Designing a nanobody against a bacterial ester cyclase

A serine sits among the leucines, methionines and phenylalanines of one surface of this bacterial ester cyclase, a polar group in a largely hydrophobic site. The binder is a nanobody, numbered sequentially along its chain, as is the target.

Target: MNAKDLVATYIEEVWNCGNLAALSDLTAPGFTYHLGGQPPRDLAGMEQFLAGTREAFPDWRVTVESIVGNESLVAVRWSGEVTHLGLFHGAPATGKKVSVSGINLYRIEGGKVAQEWEQMDSLGMLGQLGILPT

Starting nanobody: EVQLQASGGGFVQPGGSLRLSCAASGSTVSDYNIGWFRQAPGKEREFVSAIFNFFGEFSYYADSVKGRFTISRDNSKNTVYLQMNSLRAEDTATYYCAPLYLGKDGVKVDYWGQGTQVTVSS

Folding the sequences together gives this model.
């Protein structure tokens, strides 16, 4: 499986399906997940983050819009529409559909995802949820 | 429960700068979304700036201060700062910092602490 196919599979199984066995199988030892300026998460922290995300947005699903890279480094532009149906950082479910988008970078090592960096439009998401101050 | 104390206000001429501090005690400041608000005499309290931590950390500003004010967090000092540059007479107000909680219809503040006075005058 080439690096782009590995990353596409990772996004589908881990992010879109919430498949924790796939998360373990597709990641390298010492895997780290990096979201914006937050401290990096190890594998256990990533599992927690995925669970929280799927609690807030049970229909979480993203489309790979662009994928570029080589055998060691892959970049993905993604987008999706999700529904706020659970607790999200203290906010009760609003029932609102929101458009989400971002770019992730993946470092590949030994046919596994070694690191994942994510930047997403958090301001746009919170604006659509109606929870930004006006 | 976090306790926040705003400080660093003062008297400054137009075009000048001040840095406000929002020092946290009782809890770690990085566990909270923190906002700055201000209230001029006879006016409603208004939003100034916030530092949020949702799918990454980001800063958010009211249009009236964007480009002039910068919010930041220093976890080693358990403090959030508001750097105010290019100050104008209209920035004269009592400034408050508060933890922001998310509600169904937006952010909410459960209670207000003491503020710090900023006066911009010739």

That serine is the target's S122. At the start, the nanobody approaches it with CDR2, while CDR3 lies by the target's A91 and I131. All structures and binding outcomes here are computed, not measured. Each design adds mutations to the baseline, the best nanobody so far, and replaces it only if predicted to bind better.

1. Which is predicted to bind more strongly, L102K or the baseline? The baseline. Its L102, in CDR3, rests against the target's H89, A91 and I131. With lysine there, the model cannot place the nanobody reliably, so the new contacts are unknown. A charged tip probably suits this mostly nonpolar patch poorly.

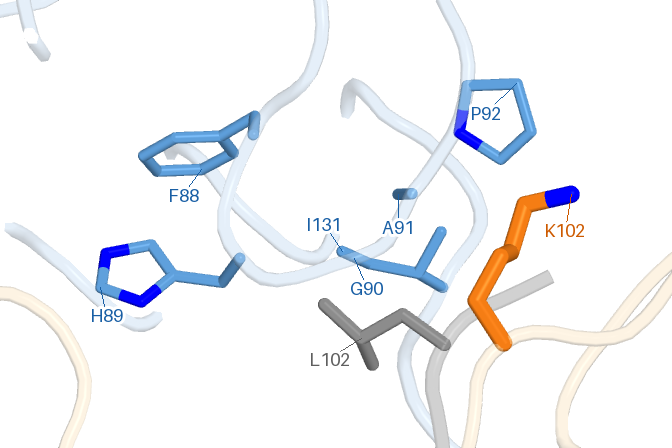
L102K laid onto the baseline's pose near target H89, A91 and I131, with the old side chain gray, the new one orange and target residues blue. Each close-up shows one of several predicted models, with close polar atoms joined by dashes; the text follows the consensus of the predictions, so the two can differ.

2. Does F55D strengthen predicted binding? No, it becomes far weaker. F55, in CDR2, fills a pocket of target L35, F49, F57, F88, M120 and M125, and its backbone hydrogen-bonds to S122. The variant has no dependable pose. Aspartate would leave much of the pocket empty and bury a charge, which likely explains the drop.

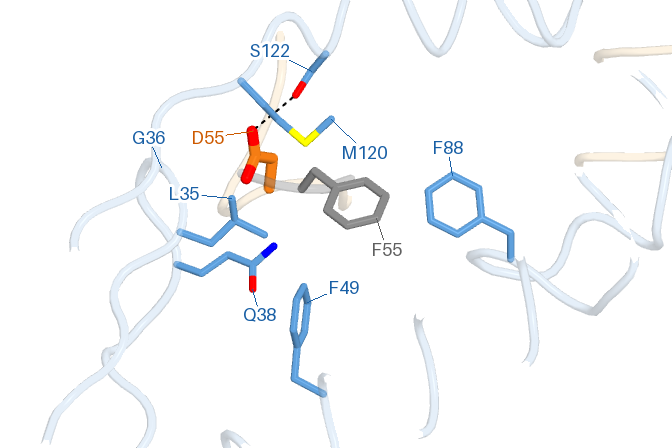
F55D among target L35, F49, F88, M120 and S122.

3. Is G56S+G106L a predicted improvement or a regression? A large regression. G56, in CDR2, grazes target L35, G36, Q38 and S122, while G106, in CDR3, grazes G130 and I131. The variant's placement is uncertain. Glycine allows close approaches and unusual backbone angles, so either new side chain might be responsible.

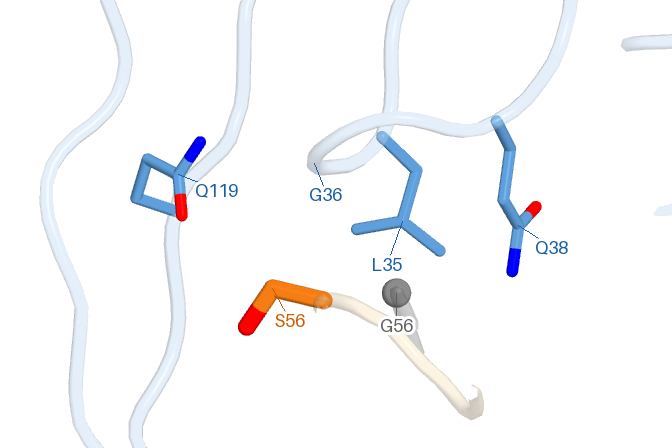
G56S beside target L35, G36 and Q38.

4. Is G103A expected to help, hurt or be neutral? It helps greatly and becomes the baseline. In CDR3, G103 brushes target A91, P92 and I131, and alanine brushes only the last two. The gains appear in CDR2, where F54 reaches target M125 and L129, and the nanobody's E57 forms a backbone hydrogen bond with target G36. Local contacts do not explain this, though replacing glycine may steady the loop.

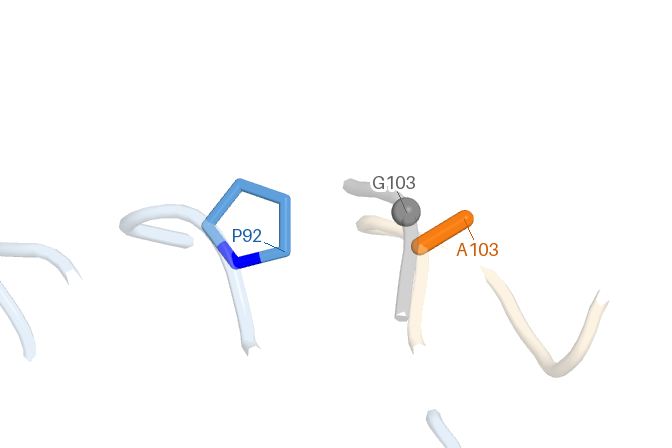
G103A next to target P92.

5. Which ranks higher in predicted binding, A103D+G106A or the baseline? The baseline, by a wide margin. D103 keeps alanine's light contact with target P92 and I131, while A106 still skims I131 but loses G130. Such small shifts hardly explain the result. A charge beside nonpolar residues could be costly, as could a methyl group at 106.

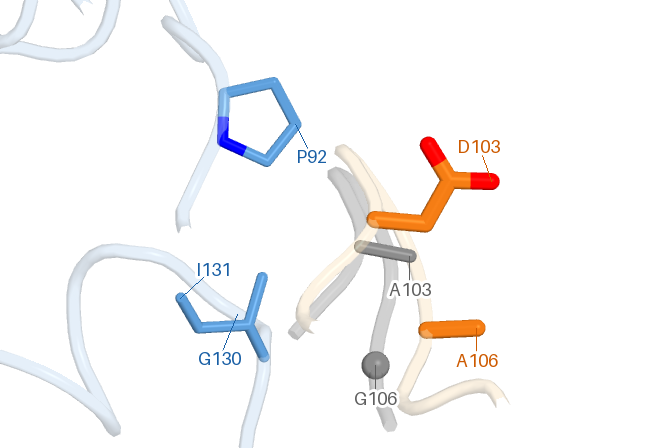
A103D+G106A near target P92, G130 and I131.

6. Does the model favor F54Y+F55L? No, predicted binding falls sharply. F54 lies against target F88, H89, M125, L126 and L129. Tyrosine keeps only H89 and L126 and loses the backbone hydrogen bond to S122. L55 stays in the pocket but gives up target T53 and W60, and the nanobody's E57 lets go of G36 and G37. An added hydroxyl and a smaller pocket residue may both spoil the fit.

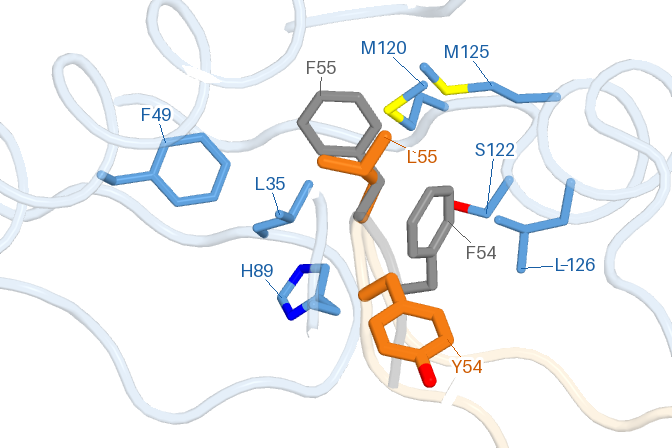
F54Y+F55L with target F49, H89, M120, S122, M125 and L126.

7. In predicted binding, is N53L+L102F a step forward or back? A step forward, and both mutations join the baseline. In CDR2, L53 gives up asparagine's hydrogen bond to target Q38 and only grazes H89, but the backbone of G56 now bonds to Q38. F102 keeps leucine's contacts with A91 and I131 and adds G90 and L126. The broader ring plausibly covers more hydrophobic surface, although neither mutation can be credited alone.

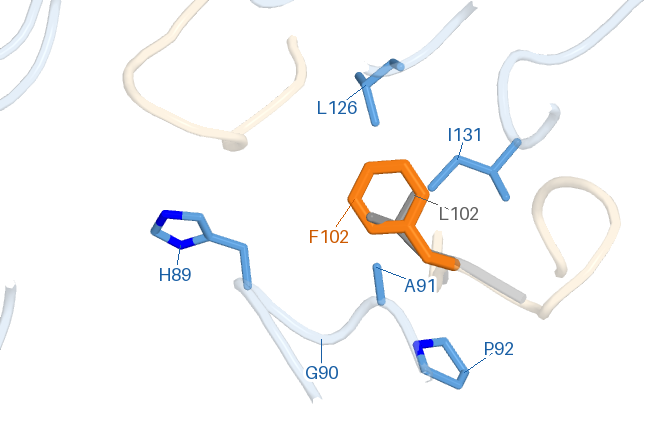
L102F against target G90, A91, L126 and I131.

8. How does F55I+E57R rate in the prediction? It hurts badly. I55 picks up target L35 but loses F49, T53, W60 and M125, and its backbone bonds to Q38 instead of H89 and S122. In CDR2, E57 holds target G36 and G37, whereas arginine makes no lasting contact. The backbone bonds from F54 to S122 and G56 to Q38 also disappear, suggesting that the loop sits differently.

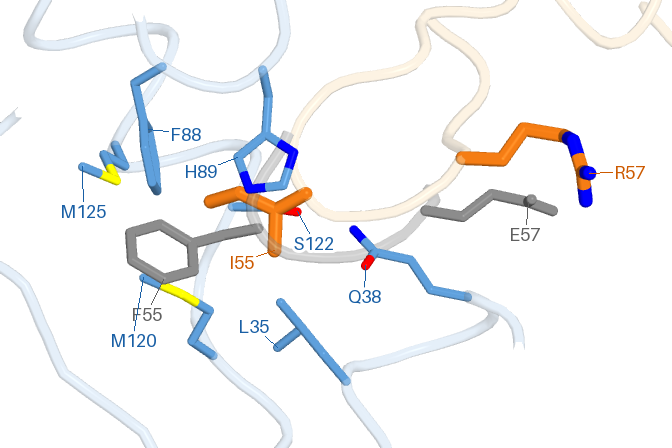
F55I+E57R near target L35, Q38, F88, H89 and S122.

9. Between F54L and the baseline, which is the stronger predicted binder? The baseline, by far. Leucine keeps target F88, H89 and L126 but loses M125, L129 and the backbone bond to S122. The nanobody's G56 and E57 lose their hydrogen bonds too. Hydrophobic character alone seems insufficient here, and the phenyl ring's shape may help position CDR2.

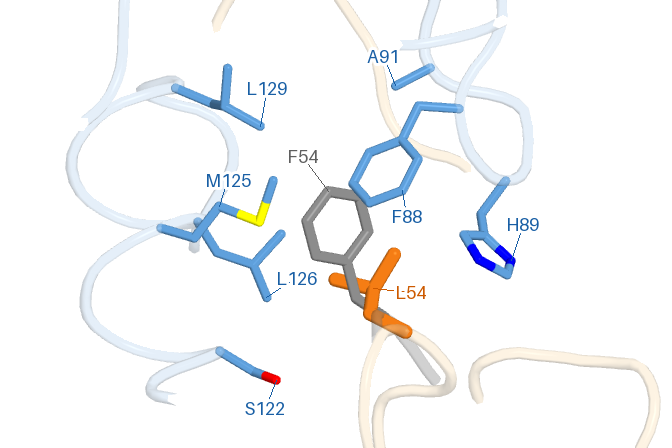
F54L among target F88, H89, M125, L126 and L129.

10. Is F52I+F58Y expected to strengthen binding? No, it is predicted to weaken it greatly. Both positions are in CDR2. I52 retains target L126 and P133 but loses L132. F58 covers S122, L123 and L126, whereas tyrosine keeps only L123, and G56 loses its bond to Q38. The branched isoleucine or the polar hydroxyl could be the cause.

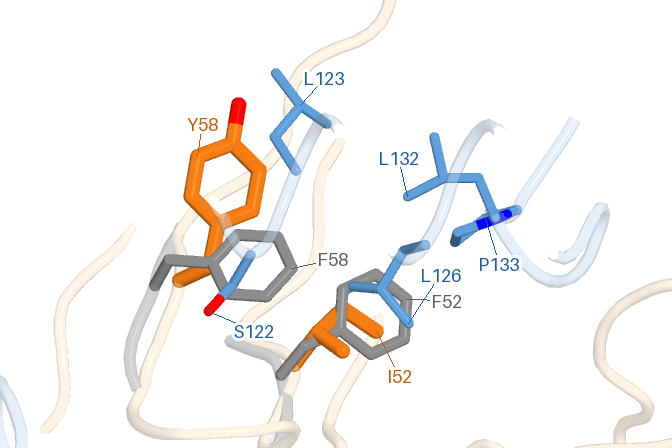
F52I+F58Y beside target S122, L123, L126, L132 and P133.

11. Does F102L+A103G count as a predicted improvement or a regression? A regression. Both positions revert to their starting residues, while L53 remains. L102 holds target A91 and I131 but loses G90 and L126, and G103 grazes P92 and I131 just as alanine does. Less coverage, a looser loop or both could account for it.

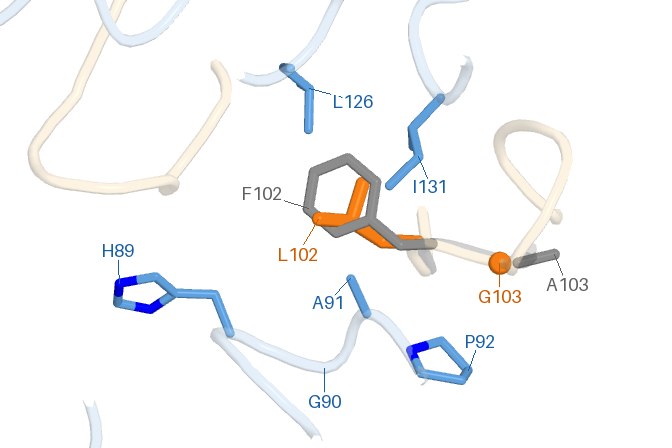
F102L+A103G near target G90, A91, P92, L126 and I131.

12. Is the predicted effect of G106V helpful, harmful or neutral? Harmful. Glycine lightly meets target G130 and I131, while valine meets only I131. A side chain may keep this part of CDR3 from approaching the target, which would also fit the paired designs with leucine and alanine here.

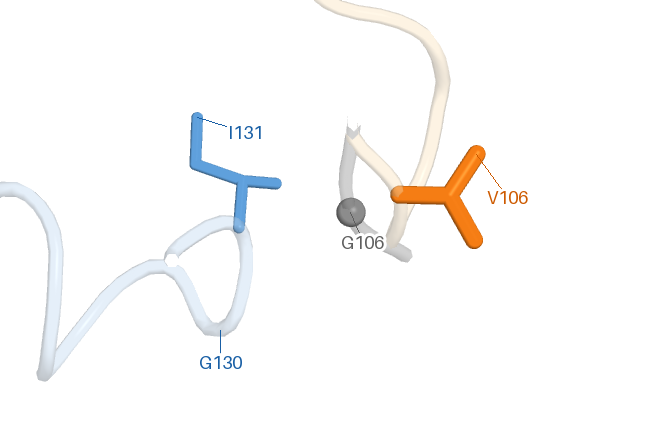
G106V beside target G130 and I131.

13. Which does the prediction rank higher for binding, F55L or the baseline? The baseline. Leucine keeps target F88, M120 and the backbone bond to S122, and gains L35. It loses F49, T53, W60, M125 and the hydrogen bond to H89. Nearby, F54 slips from target L129 and G56 from Q38. Leucine apparently cannot fill the pocket as the ring does.

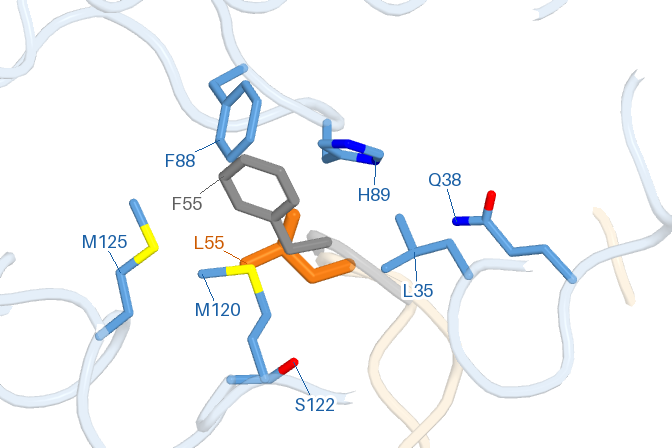
F55L among target L35, F88, H89, M120, S122 and M125.

14. Does F55I+F102T tighten predicted binding? No, it becomes much weaker. The mutations remove both the ring in the target's F49 and F88 pocket and the ring over A91, L126 and I131. No trustworthy pose emerges. Shrinking two hydrophobic contacts at once is a likely cause, but their shares cannot be separated.

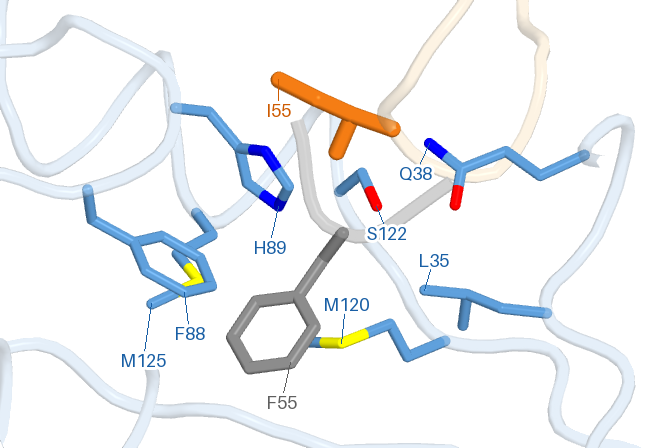
F55I laid onto the baseline's pose near target L35, F88, M120 and M125.

15. Is F52L a gain or a loss in predicted binding? A gain, and it becomes the baseline. F52 touches target L126, L132 and P133, while leucine keeps only P133. The framework's F47 gains target T134, but the nanobody's Y60 loses its hydrogen bond to P133, and F102 loses G90. These contacts do not explain the improvement. Leucine may simply fit with less crowding.

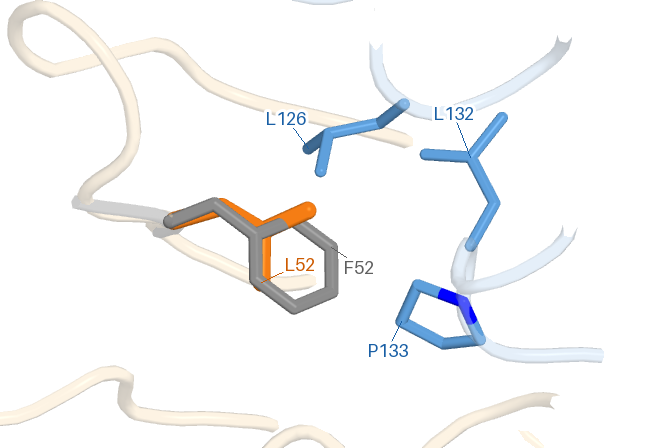
F52L beside target L126, L132 and P133.

16. Does A103M help, hurt or leave predicted binding unchanged? It is about neutral, so the baseline keeps alanine. Methionine only brushes target P92 and I131, as alanine does, although the neighboring K104 now rests on P92. The longer side chain seems to find little extra surface to cover.

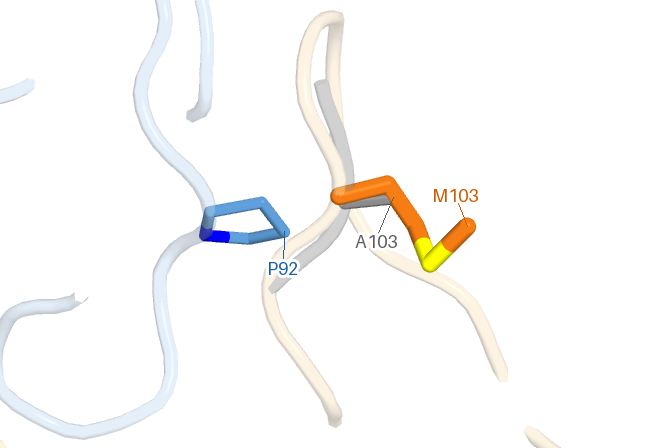
A103M next to target P92.

The best nanobody is design 15, carrying F52L+N53L+L102F+G103A. It is predicted to bind far better than the starting nanobody, and its interface is modelled with confidence.

Final nanobody: EVQLQASGGGFVQPGGSLRLSCAASGSTVSDYNIGWFRQAPGKEREFVSAILLFFGEFSYYADSVKGRFTISRDNSKNTVYLQMNSLRAEDTATYYCAPLYFAKDGVKVDYWGQGTQVTVSS

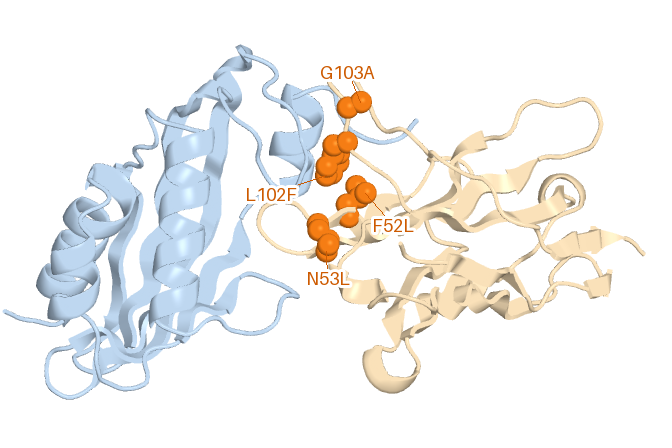
The final complex, with the target pale blue, the nanobody pale orange and the side chains that differ from the start as orange spheres.

For this target, the predictions favor two adjacent phenylalanines in CDR2. The nanobody's F55 fills the pocket of target F49, T53, F57, W60, F88, M120 and M125, while F54 spans F88, H89, M125, L126 and L129. Both backbones hydrogen-bond to S122, and those of G56 and E57 secure target Q38 and G36.

Around this core, the predictions favor nonpolar side chains. The nanobody's F58 covers target S122, L123 and L126, and its F47, L52, Y60 and V107 gather around target P133. Leucine does better than phenylalanine at 52. In CDR3, F102 covers target A91, L126 and I131, though its benefit is seen only alongside L53. Alanine is enough at 103, and glycine is preferred at 106, where the final backbone bonds to target G130.

The predictions argue against charge at 55 or 102, leucine in place of either ring at 54 or 55, and added bulk at 106. Tyrosine at 54 or 58, isoleucine at 52 or 55, serine at 56, arginine at 57, threonine at 102 and aspartate at 103 are also suspect, but each appears only in paired mutations.